Client: The target is a chitin-binding type-2 domain-containing protein from Schizophora: MSSPNKQNTEYAGEPGCKTLEEIHKAFRHFWDPTGYWECKAQGQRAKLKRCPQSQLFSGSKGKCVHYTEWEWSEPEDPPSKP

The starting antibody Fv, numbered sequentially along each chain, is: VH: QVQLQESGPGLVKPSETLSLTCTVSGFSVGKYFWHWVRQAPGKGLEWLGVIFPGSVTLYNTPFTSRLTISVDTSKNQFSLKLSSVTAADTAVYYCARDYRGVADHWGQGTLVTVSS VL: EIVLTQSPDFQSVTPKEKVTITCRASQSVGTALHWYQQKPDQSPKLLIKHASTLQSGIPSRFSGSGSGTDFTLTINSLEAEDAATYYCQQTLDMSWTFGQGTKLEIK

Backbone model:
Amino acid sequence: MSSPNKQNTEYAGEPGCKTLEEIHKAFRHFWDPTGYWECKAQGQRAKLKRCPQSQLFSGSKGKCVHYTEWEWSEPEDPPSKP
Amino acid sequence: QVQLQESGPGLVKPSETLSLTCTVSGFSVGKYFWHWVRQAPGKGLEWLGVIFPGSVTLYNTPFTSRLTISVDTSKNQFSLKLSSVTAADTAVYYCARDYRGVADHWGQGTLVTVSS
Amino acid sequence: EIVLTQSPDFQSVTPKEKVTITCRASQSVGTALHWYQQKPDQSPKLLIKHASTLQSGIPSRFSGSGSGTDFTLTINSLEAEDAATYYCQQTLDMSWTFGQGTKLEIK
Repeated sequence: MSSPNKQNTEYAGEPGCKTLEEIHKAFRHFWDPTGYWECKAQGQRAKLKRCPQSQLFSGSKGKCVHYTEWEWSEPEDPPSKP
Repeated sequence: QVQLQESGPGLVKPSETLSLTCTVSGFSVGKYFWHWVRQAPGKGLEWLGVIFPGSVTLYNTPFTSRLTISVDTSKNQFSLKLSSVTAADTAVYYCARDYRGVADHWGQGTLVTVSS
Repeated sequence: EIVLTQSPDFQSVTPKEKVTITCRASQSVGTALHWYQQKPDQSPKLLIKHASTLQSGIPSRFSGSGSGTDFTLTINSLEAEDAATYYCQQTLDMSWTFGQGTKLEIK
């Protein structure tokens, strides 16, 4: 798996986990649809999780979907940032 | 109309890098899944890899150390580089669009011969 | 890796006869299996998608069936123009795999 050079330094959509609405929700990784962010507890750093084999994270559905049902959508900021 | 066309040198020397480009018209290359598939003379189809939005790639296991697939959205192209080639890499190379798990558009193919 | 094994590798057939080609997957692919025809010096051409859906523009003598691990491509009343190599393909996994091919020749 290869990564674009400059995307490693850009904000990738990690939620701040500072609001209650973020807890127990999944947030897309802006650049890598094989992963998503999860807030386990308020005030704790989000964790990067991976979708199962052949699935990609759908921001619109808030979950991993089979790659054949996945569509690109524009990134949106989470409610808070780290 | 959607069209895919492979281009690049037809002859490559052993140990060098094979480099091909697929030019796409009719669709944005940045929004779909794009595959490379090859076929050695008289042999079957062999999947090489895929690139999809976010420039994320997945390669067939034997090629992970030698294969690079990339996209250039400004030219609406995606490309293949295969390093350290041998005669075993002689094949017709196809590019293809993957729409919802179906290879619905193929390029016409380009023969690359690896010979000293 | 999901391995697809076709049968037979080669078949010499008489026009107007029924031809059956099978594809067996090493693990279930549901209906994410597709069939292609390839004539000499041409790109693969999609015939059947999702195991049984006929692609637009393909003659109705072609049909597909199966799900899971066992799939069949049928050519009902073979025509001379059907001499080609046929491949099955799975796309349940993003790492595509193809069967080894079945070459049909006309007697």

Consultant: All structures and binding outcomes here come from computer models, not measurements.

Client: Do tyrosine in place of VH Phe52 and arginine in place of VL Asp93 improve complementarity?

Consultant: No, predicted binding worsens. The tyrosine keeps phenylalanine's contacts with target Pro33 and Leu56 and adds Thr34. The arginine still hydrogen-bonds to target Gln53 but trades the Ser54 bond for a backbone bond to Tyr67. These contacts don't readily explain the decline.

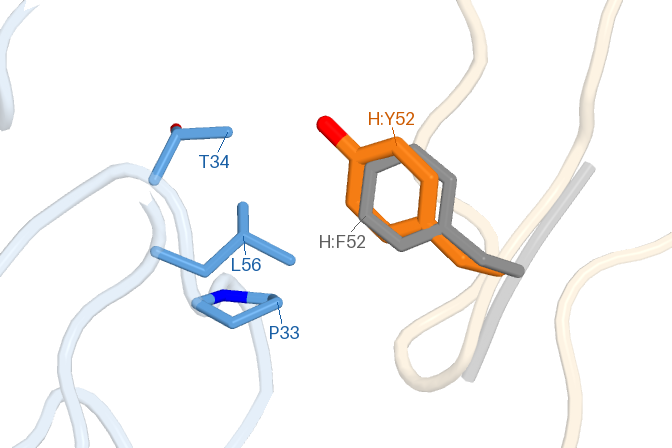
Tyrosine (orange) in place of VH Phe52 (gray), with target Pro33, Thr34 and Leu56 (blue). Each close-up shows one of several predicted models, with close polar atoms joined by dashes; the description keeps to bonds found in a majority of the models.

Client: What happens to affinity with valine in place of VH Phe33, tryptophan in place of VH Gly101 and methionine in place of VL Thr91?

Consultant: Predicted affinity falls sharply, and the binder cannot be placed reliably. All the original residues lie against target Tyr67, with VH Phe33 also meeting target Leu56 and Trp70, so reshaping them together may spoil a close fit.

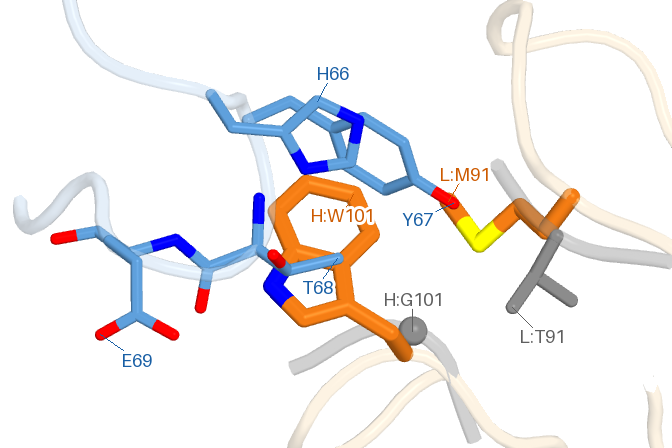
VH Trp101 and VL Met91 overlaid on the earlier pose, near target His66, Tyr67, Thr68 and Glu69.

Client: Rate methionine in place of VH Gly101 with leucine in place of VL Met94.

Consultant: Very harmful, most likely. With no dependable pose, the new contacts are unknown. The glycine skims target Tyr67 and Thr68, while VL Met94 rests against target Ser54 and Tyr67. Crowding around that tyrosine is plausible, from either mutation.

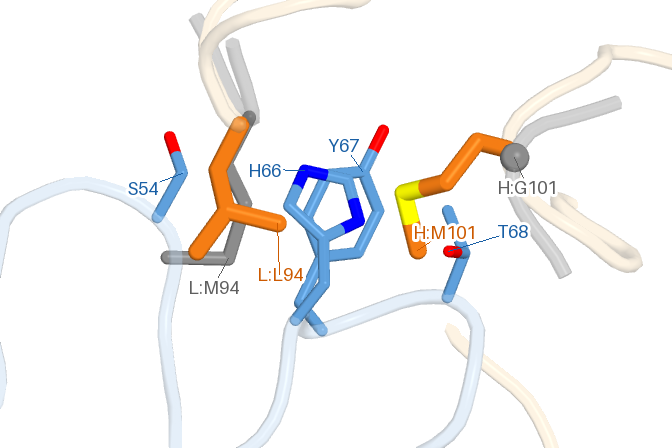
VL Leu94 and VH Met101 overlaid on the earlier pose, near target Ser54, His66, Tyr67 and Thr68.

Client: I might order histidine in place of VH Phe52 with lysine in place of VH Val56. Does it bind better or worse than the current lead?

Consultant: Worse; predicted binding drops. The histidine keeps target Pro33 and bonds to the Trp31 backbone but leaves Leu56, while the lysine loses valine's faint contacts. The binder shifts, separating VH Phe33 from target Tyr67 and breaking VL Asp93's bonds to target Gln53 and Ser54.

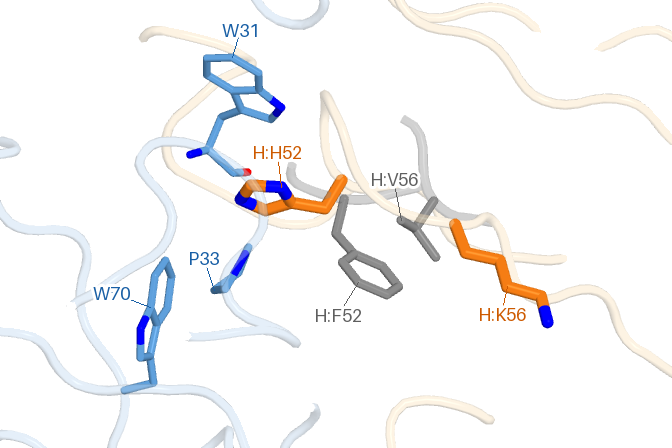
VH His52 and Lys56 near target Trp31, Pro33 and Trp70, with the old binder overlaid on the new pose.

Client: Do tryptophan in place of VH Phe33 and asparagine in place of VH Arg100 improve the fit?

Consultant: No, modelled binding is far worse, and no trustworthy pose emerges. Tryptophan may be too bulky beside target Leu56, Tyr67 and Trp70, and asparagine cannot reproduce arginine's salt bridges to target Glu69 and Glu71. Their effects can't be separated.

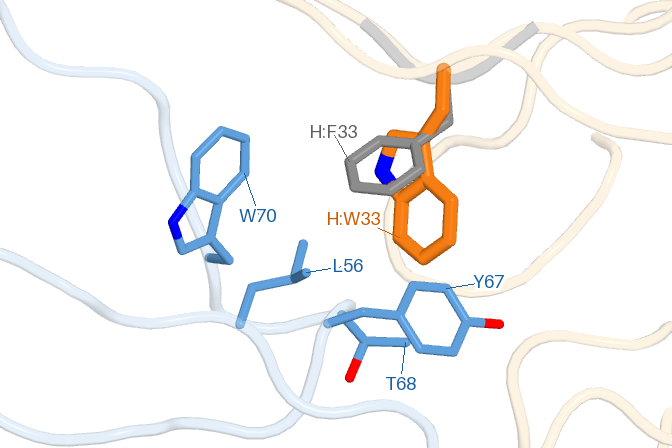
Tryptophan in place of VH Phe33, overlaid on the earlier pose beside target Leu56, Tyr67, Thr68 and Trp70.

Client: How does affinity respond to leucine in place of VH Phe52 and tyrosine in place of VL Leu92?

Consultant: Predicted affinity holds about steady, so the starting design remains the current lead. The smaller leucine keeps target Leu56 but gives up Pro33. VL position 92 still bonds to target His66 through its backbone, which may explain its tolerance of another side chain.

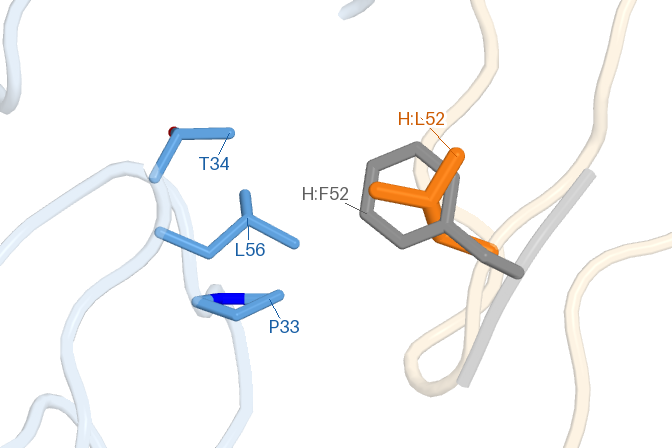
Leucine in place of VH Phe52, with target Pro33, Thr34 and Leu56.

Client: How do you rate lysine in place of VH Phe33 with glutamate in place of VH Gly101?

Consultant: Harmful, most likely. The lysine loses phenylalanine's contacts with target Leu56, Tyr67 and Trp70, although the glutamate settles against Tyr67 and Thr68. The binder moves, pulling VH Pro53 off target Trp70 and Trp72. Charges probably suit this largely hydrophobic patch poorly.

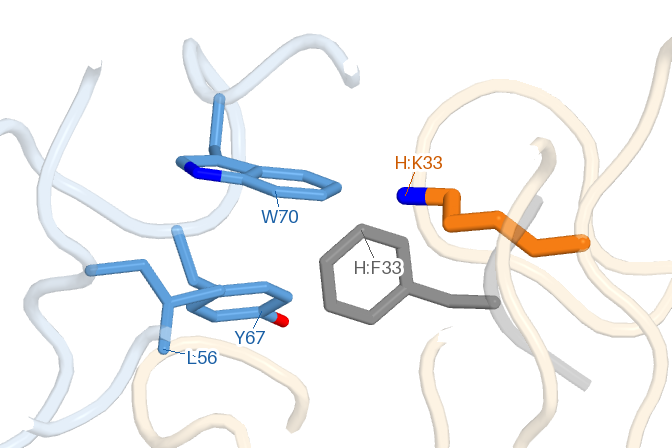
Lysine in place of VH Phe33, with target Leu56, Tyr67 and Trp70.

Client: Would a candidate with leucine in place of both VH Phe52 and VL Ala32 bind better or worse?

Consultant: Better; predicted binding improves, and it becomes the current lead. VH Leu52 again meets target Leu56, and VL Leu32 just reaches target His66, where alanine had no steady contact. VH Arg100 gains packing against target Glu71, though VL Asp93 loses its hydrogen bonds. Since VH Leu52 also appears in a neutral pairing, VL Leu32 may contribute, but it isn't tested alone.

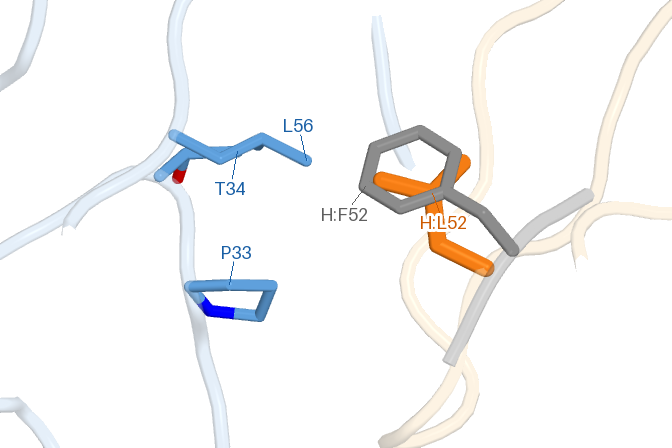
Leucine in place of VH Phe52, beside target Pro33, Thr34 and Leu56.

Client: Do glutamate in place of VH Gly54 and valine in place of VL Leu92 improve complementarity?

Consultant: No, predicted binding is essentially unchanged, and neither is kept. The glutamate leans on target Trp31, which glycine only grazed, and hydrogen-bonds to Trp72. The valine preserves the backbone bond to target His66 but loses leucine's packing there. Gain and loss may cancel.

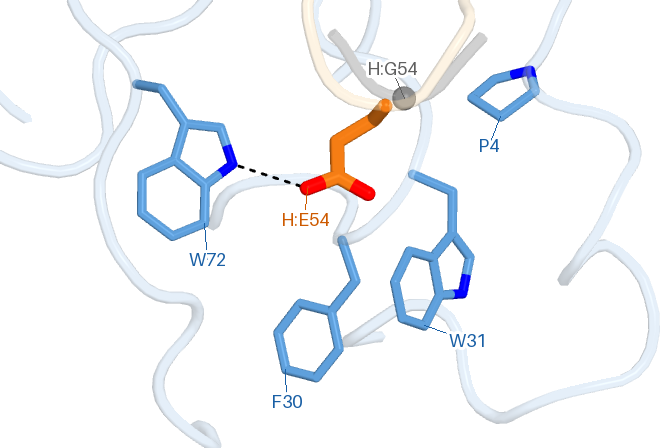
Glutamate in place of VH Gly54, with target Pro4, Phe30, Trp31 and Trp72.

Client: What happens to affinity with tyrosine in place of VH Leu52 and methionine in place of VH Arg100?

Consultant: Computed affinity falls. The tyrosine adds target Pro33 and Thr34 to the Leu56 contact, but methionine loses the salt bridge to target Glu71 and scarcely reaches Thr68. Removing a polar partner from this acidic loop may outweigh the extra packing.

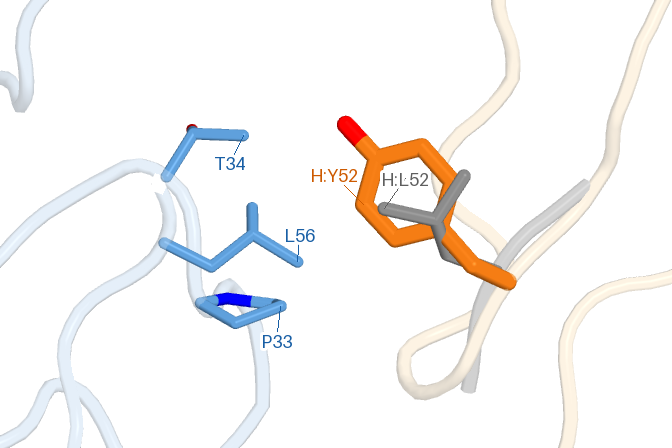
Tyrosine in place of VH Leu52, with target Pro33, Thr34 and Leu56.

Client: Rate asparagine in place of VH Val56 with serine in place of VH Gly101.

Consultant: Strongly harmful, by prediction. The asparagine turns packing against target Asp32 into a hydrogen bond, and the serine presses against target Tyr67 and Thr68. Meanwhile VH Arg100 loses target Thr68, and VL Met94 loses target Ser54. Even a small side chain at VH 101 may displace its neighbours, though the asparagine could share the blame.

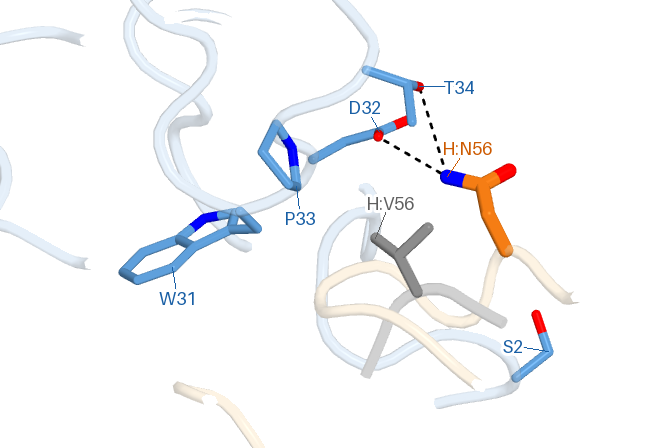
Asparagine in place of VH Val56, with target Ser2, Trp31, Asp32, Pro33 and Thr34.

Client: If I order aspartate in place of VH Leu58 with leucine in place of VH Arg100, should I expect better or worse binding?

Consultant: Worse; expect binding to drop. VH Leu100 still lies against target Thr68 and Glu71 but can form neither a salt bridge nor a side-chain hydrogen bond. The aspartate exchanges a faint touch on target Ser2 for contact with Met1, perhaps little compensation.

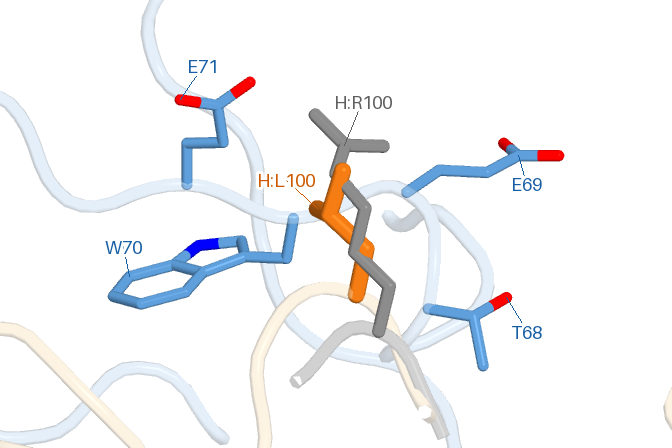
Leucine in place of VH Arg100, with target Thr68, Glu69, Trp70 and Glu71.

Client: Do leucine in place of VH Val56 and valine in place of VL Thr91 improve the fit?

Consultant: No, modelled binding stays about level, and the current lead stands. The leucine keeps target Asp32 and adds Pro33, while valine retains threonine's backbone bond to target Tyr67. Gains elsewhere, including VH Tyr99 bonding to target Glu71, may be offset by VL Met94 releasing target Ser54.

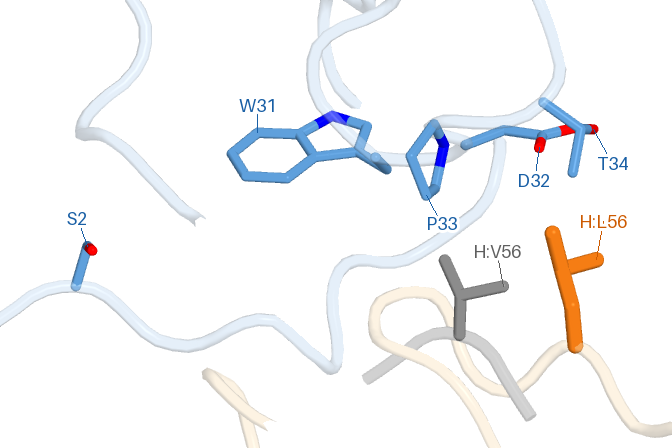
Leucine in place of VH Val56, with target Ser2, Trp31, Asp32, Pro33 and Thr34.

Client: What do alanine in place of VH Gly54 and leucine in place of VH Val56 do to affinity?

Consultant: Predicted affinity falls. Alanine meets target Trp31 more fully than glycine does, while VH position 56 moves from target Asp32 to Ser3 and Thr34. Each position has tolerated a mutation in another pairing, so these neighbours may interfere with each other.

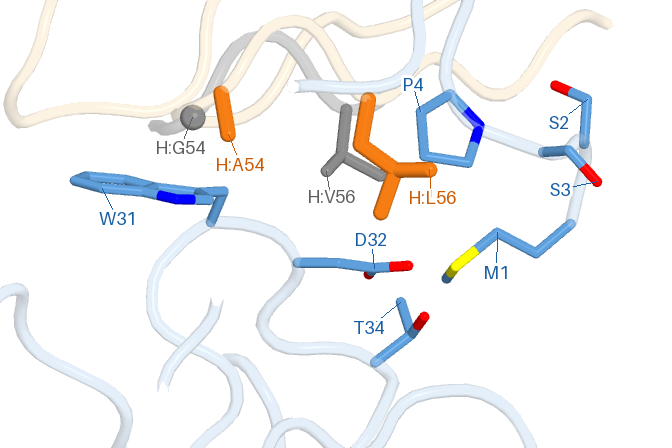
VH Leu56 and Ala54, with target Met1 through Pro4, Trp31, Asp32 and Thr34.

Client: Rate glutamine in place of VH Leu58, valine in place of VL Thr91 and tryptophan in place of VL Met94.

Consultant: Beneficial, most likely, and all three join the current lead. Tryptophan keeps methionine's contacts with target Ser54 and Tyr67 and extends across the strand residues Gln55 and Leu56. Glutamine replaces a marginal contact with a hydrogen bond to target Gln53, and valine keeps the backbone bond to Tyr67. The broad ring and new bond plausibly outweigh packing lost at VH positions 33 and 52, though no mutation is isolated.

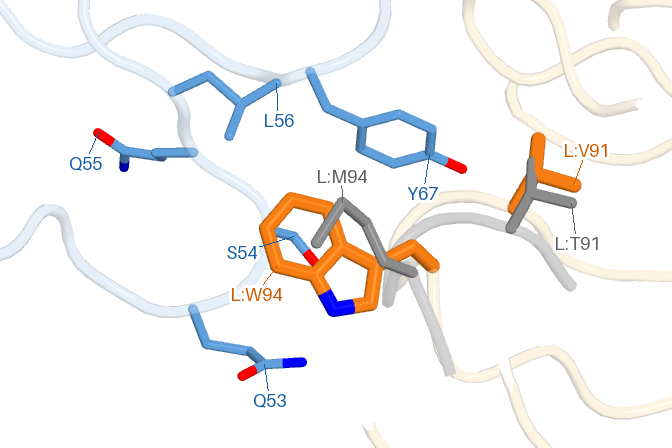
VL Trp94 and Val91, with target Gln53, Ser54, Gln55, Leu56 and Tyr67.

Client: I'm considering isoleucine in place of VH Ser55, histidine in place of VH Val56 and methionine in place of VH Arg100. Better or worse than the current lead?

Consultant: Far worse; predicted binding drops steeply. Isoleucine reaches target Pro4 and Pro33, whereas serine made only glancing contacts, but histidine loses target Met1 and only brushes Thr34. Methionine lies against target Thr68 and Glu69 without arginine's salt bridges or its bond to the Thr68 backbone, possibly leaving polar groups unsatisfied.

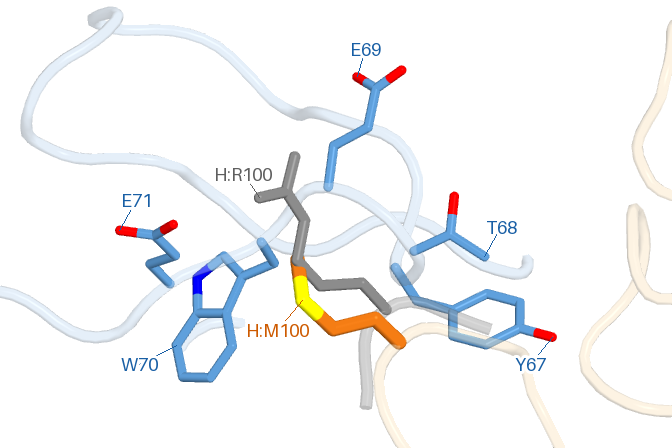
Methionine in place of VH Arg100, with target Tyr67 through Glu71.

Client: Do leucine in place of VH Phe33 and glutamine in place of VH Arg100 improve complementarity?

Consultant: Yes, predicted binding improves, and both are kept. Leucine holds target Tyr67 while giving up Leu56. Glutamine forfeits the salt bridges but stays against target Thr68 and bonds to the Trp70 backbone, suggesting that reach and hydrogen bonding can stand in for charge. Elsewhere, VH Gly54 gains a backbone-to-backbone bond with target Trp31, and VH Lys31 meets target Trp72. The credit belongs to the pair.

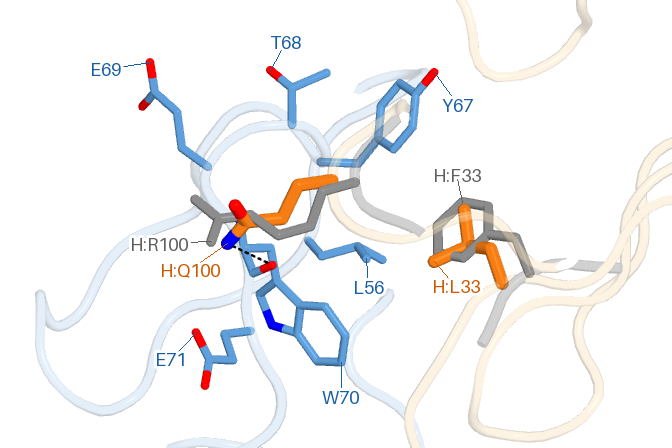
VH Gln100 and Leu33, with target Leu56 and Tyr67 through Glu71.

Client: Which candidate ranks best overall?

Consultant: That one, carrying VH Leu33, Leu52, Gln58 and Gln100 with VL Leu32, Val91 and Trp94. Its interface is confidently modelled, and it is predicted to bind far better than the start: VH: QVQLQESGPGLVKPSETLSLTCTVSGFSVGKYLWHWVRQAPGKGLEWLGVILPGSVTQYNTPFTSRLTISVDTSKNQFSLKLSSVTAADTAVYYCARDYQGVADHWGQGTLVTVSS VL: EIVLTQSPDFQSVTPKEKVTITCRASQSVGTLLHWYQQKPDQSPKLLIKHASTLQSGIPSRFSGSGSGTDFTLTINSLEAEDAATYYCQQVLDWSWTFGQGTKLEIK

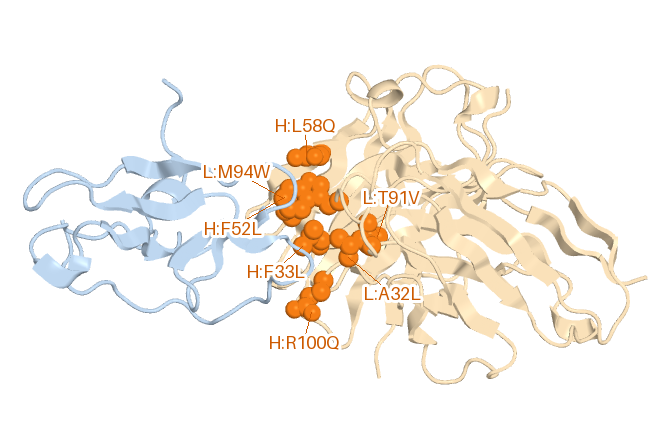
The whole final complex, target pale blue and binder pale orange, with side chains that differ from the start as orange spheres.

Client: What does this target want from a binder?

Consultant: The predictions favor hydrophobic contact around target Tyr67, from leucine at VH 33 and a broad tryptophan at VL 94 that also covers target Ser54 through Leu56. VL 91 and 92 bond through their backbones to target Tyr67 and His66, and accept some side-chain variation. VL Leu32 adds packing against target Thr68, and VH Pro53 against target Pro33 and Trp70.

Around that core, they favor polar partners: VH Gln58 and VL Asp93 for target Gln53, VH Tyr99 for target Glu71, and VH Lys31 for target Glu74. VH 100 appears to want a long hydrogen-bond donor, with charge optional.

They favor keeping glycine at VH 101, since every candidate replacing it fares worse. They also lean against valine, tryptophan or lysine at VH 33, tyrosine or histidine at VH 52, polar residues at VH 56, and short or nonpolar residues at VH 100. Because the mutations always come in combination, each of these preferences is an inference.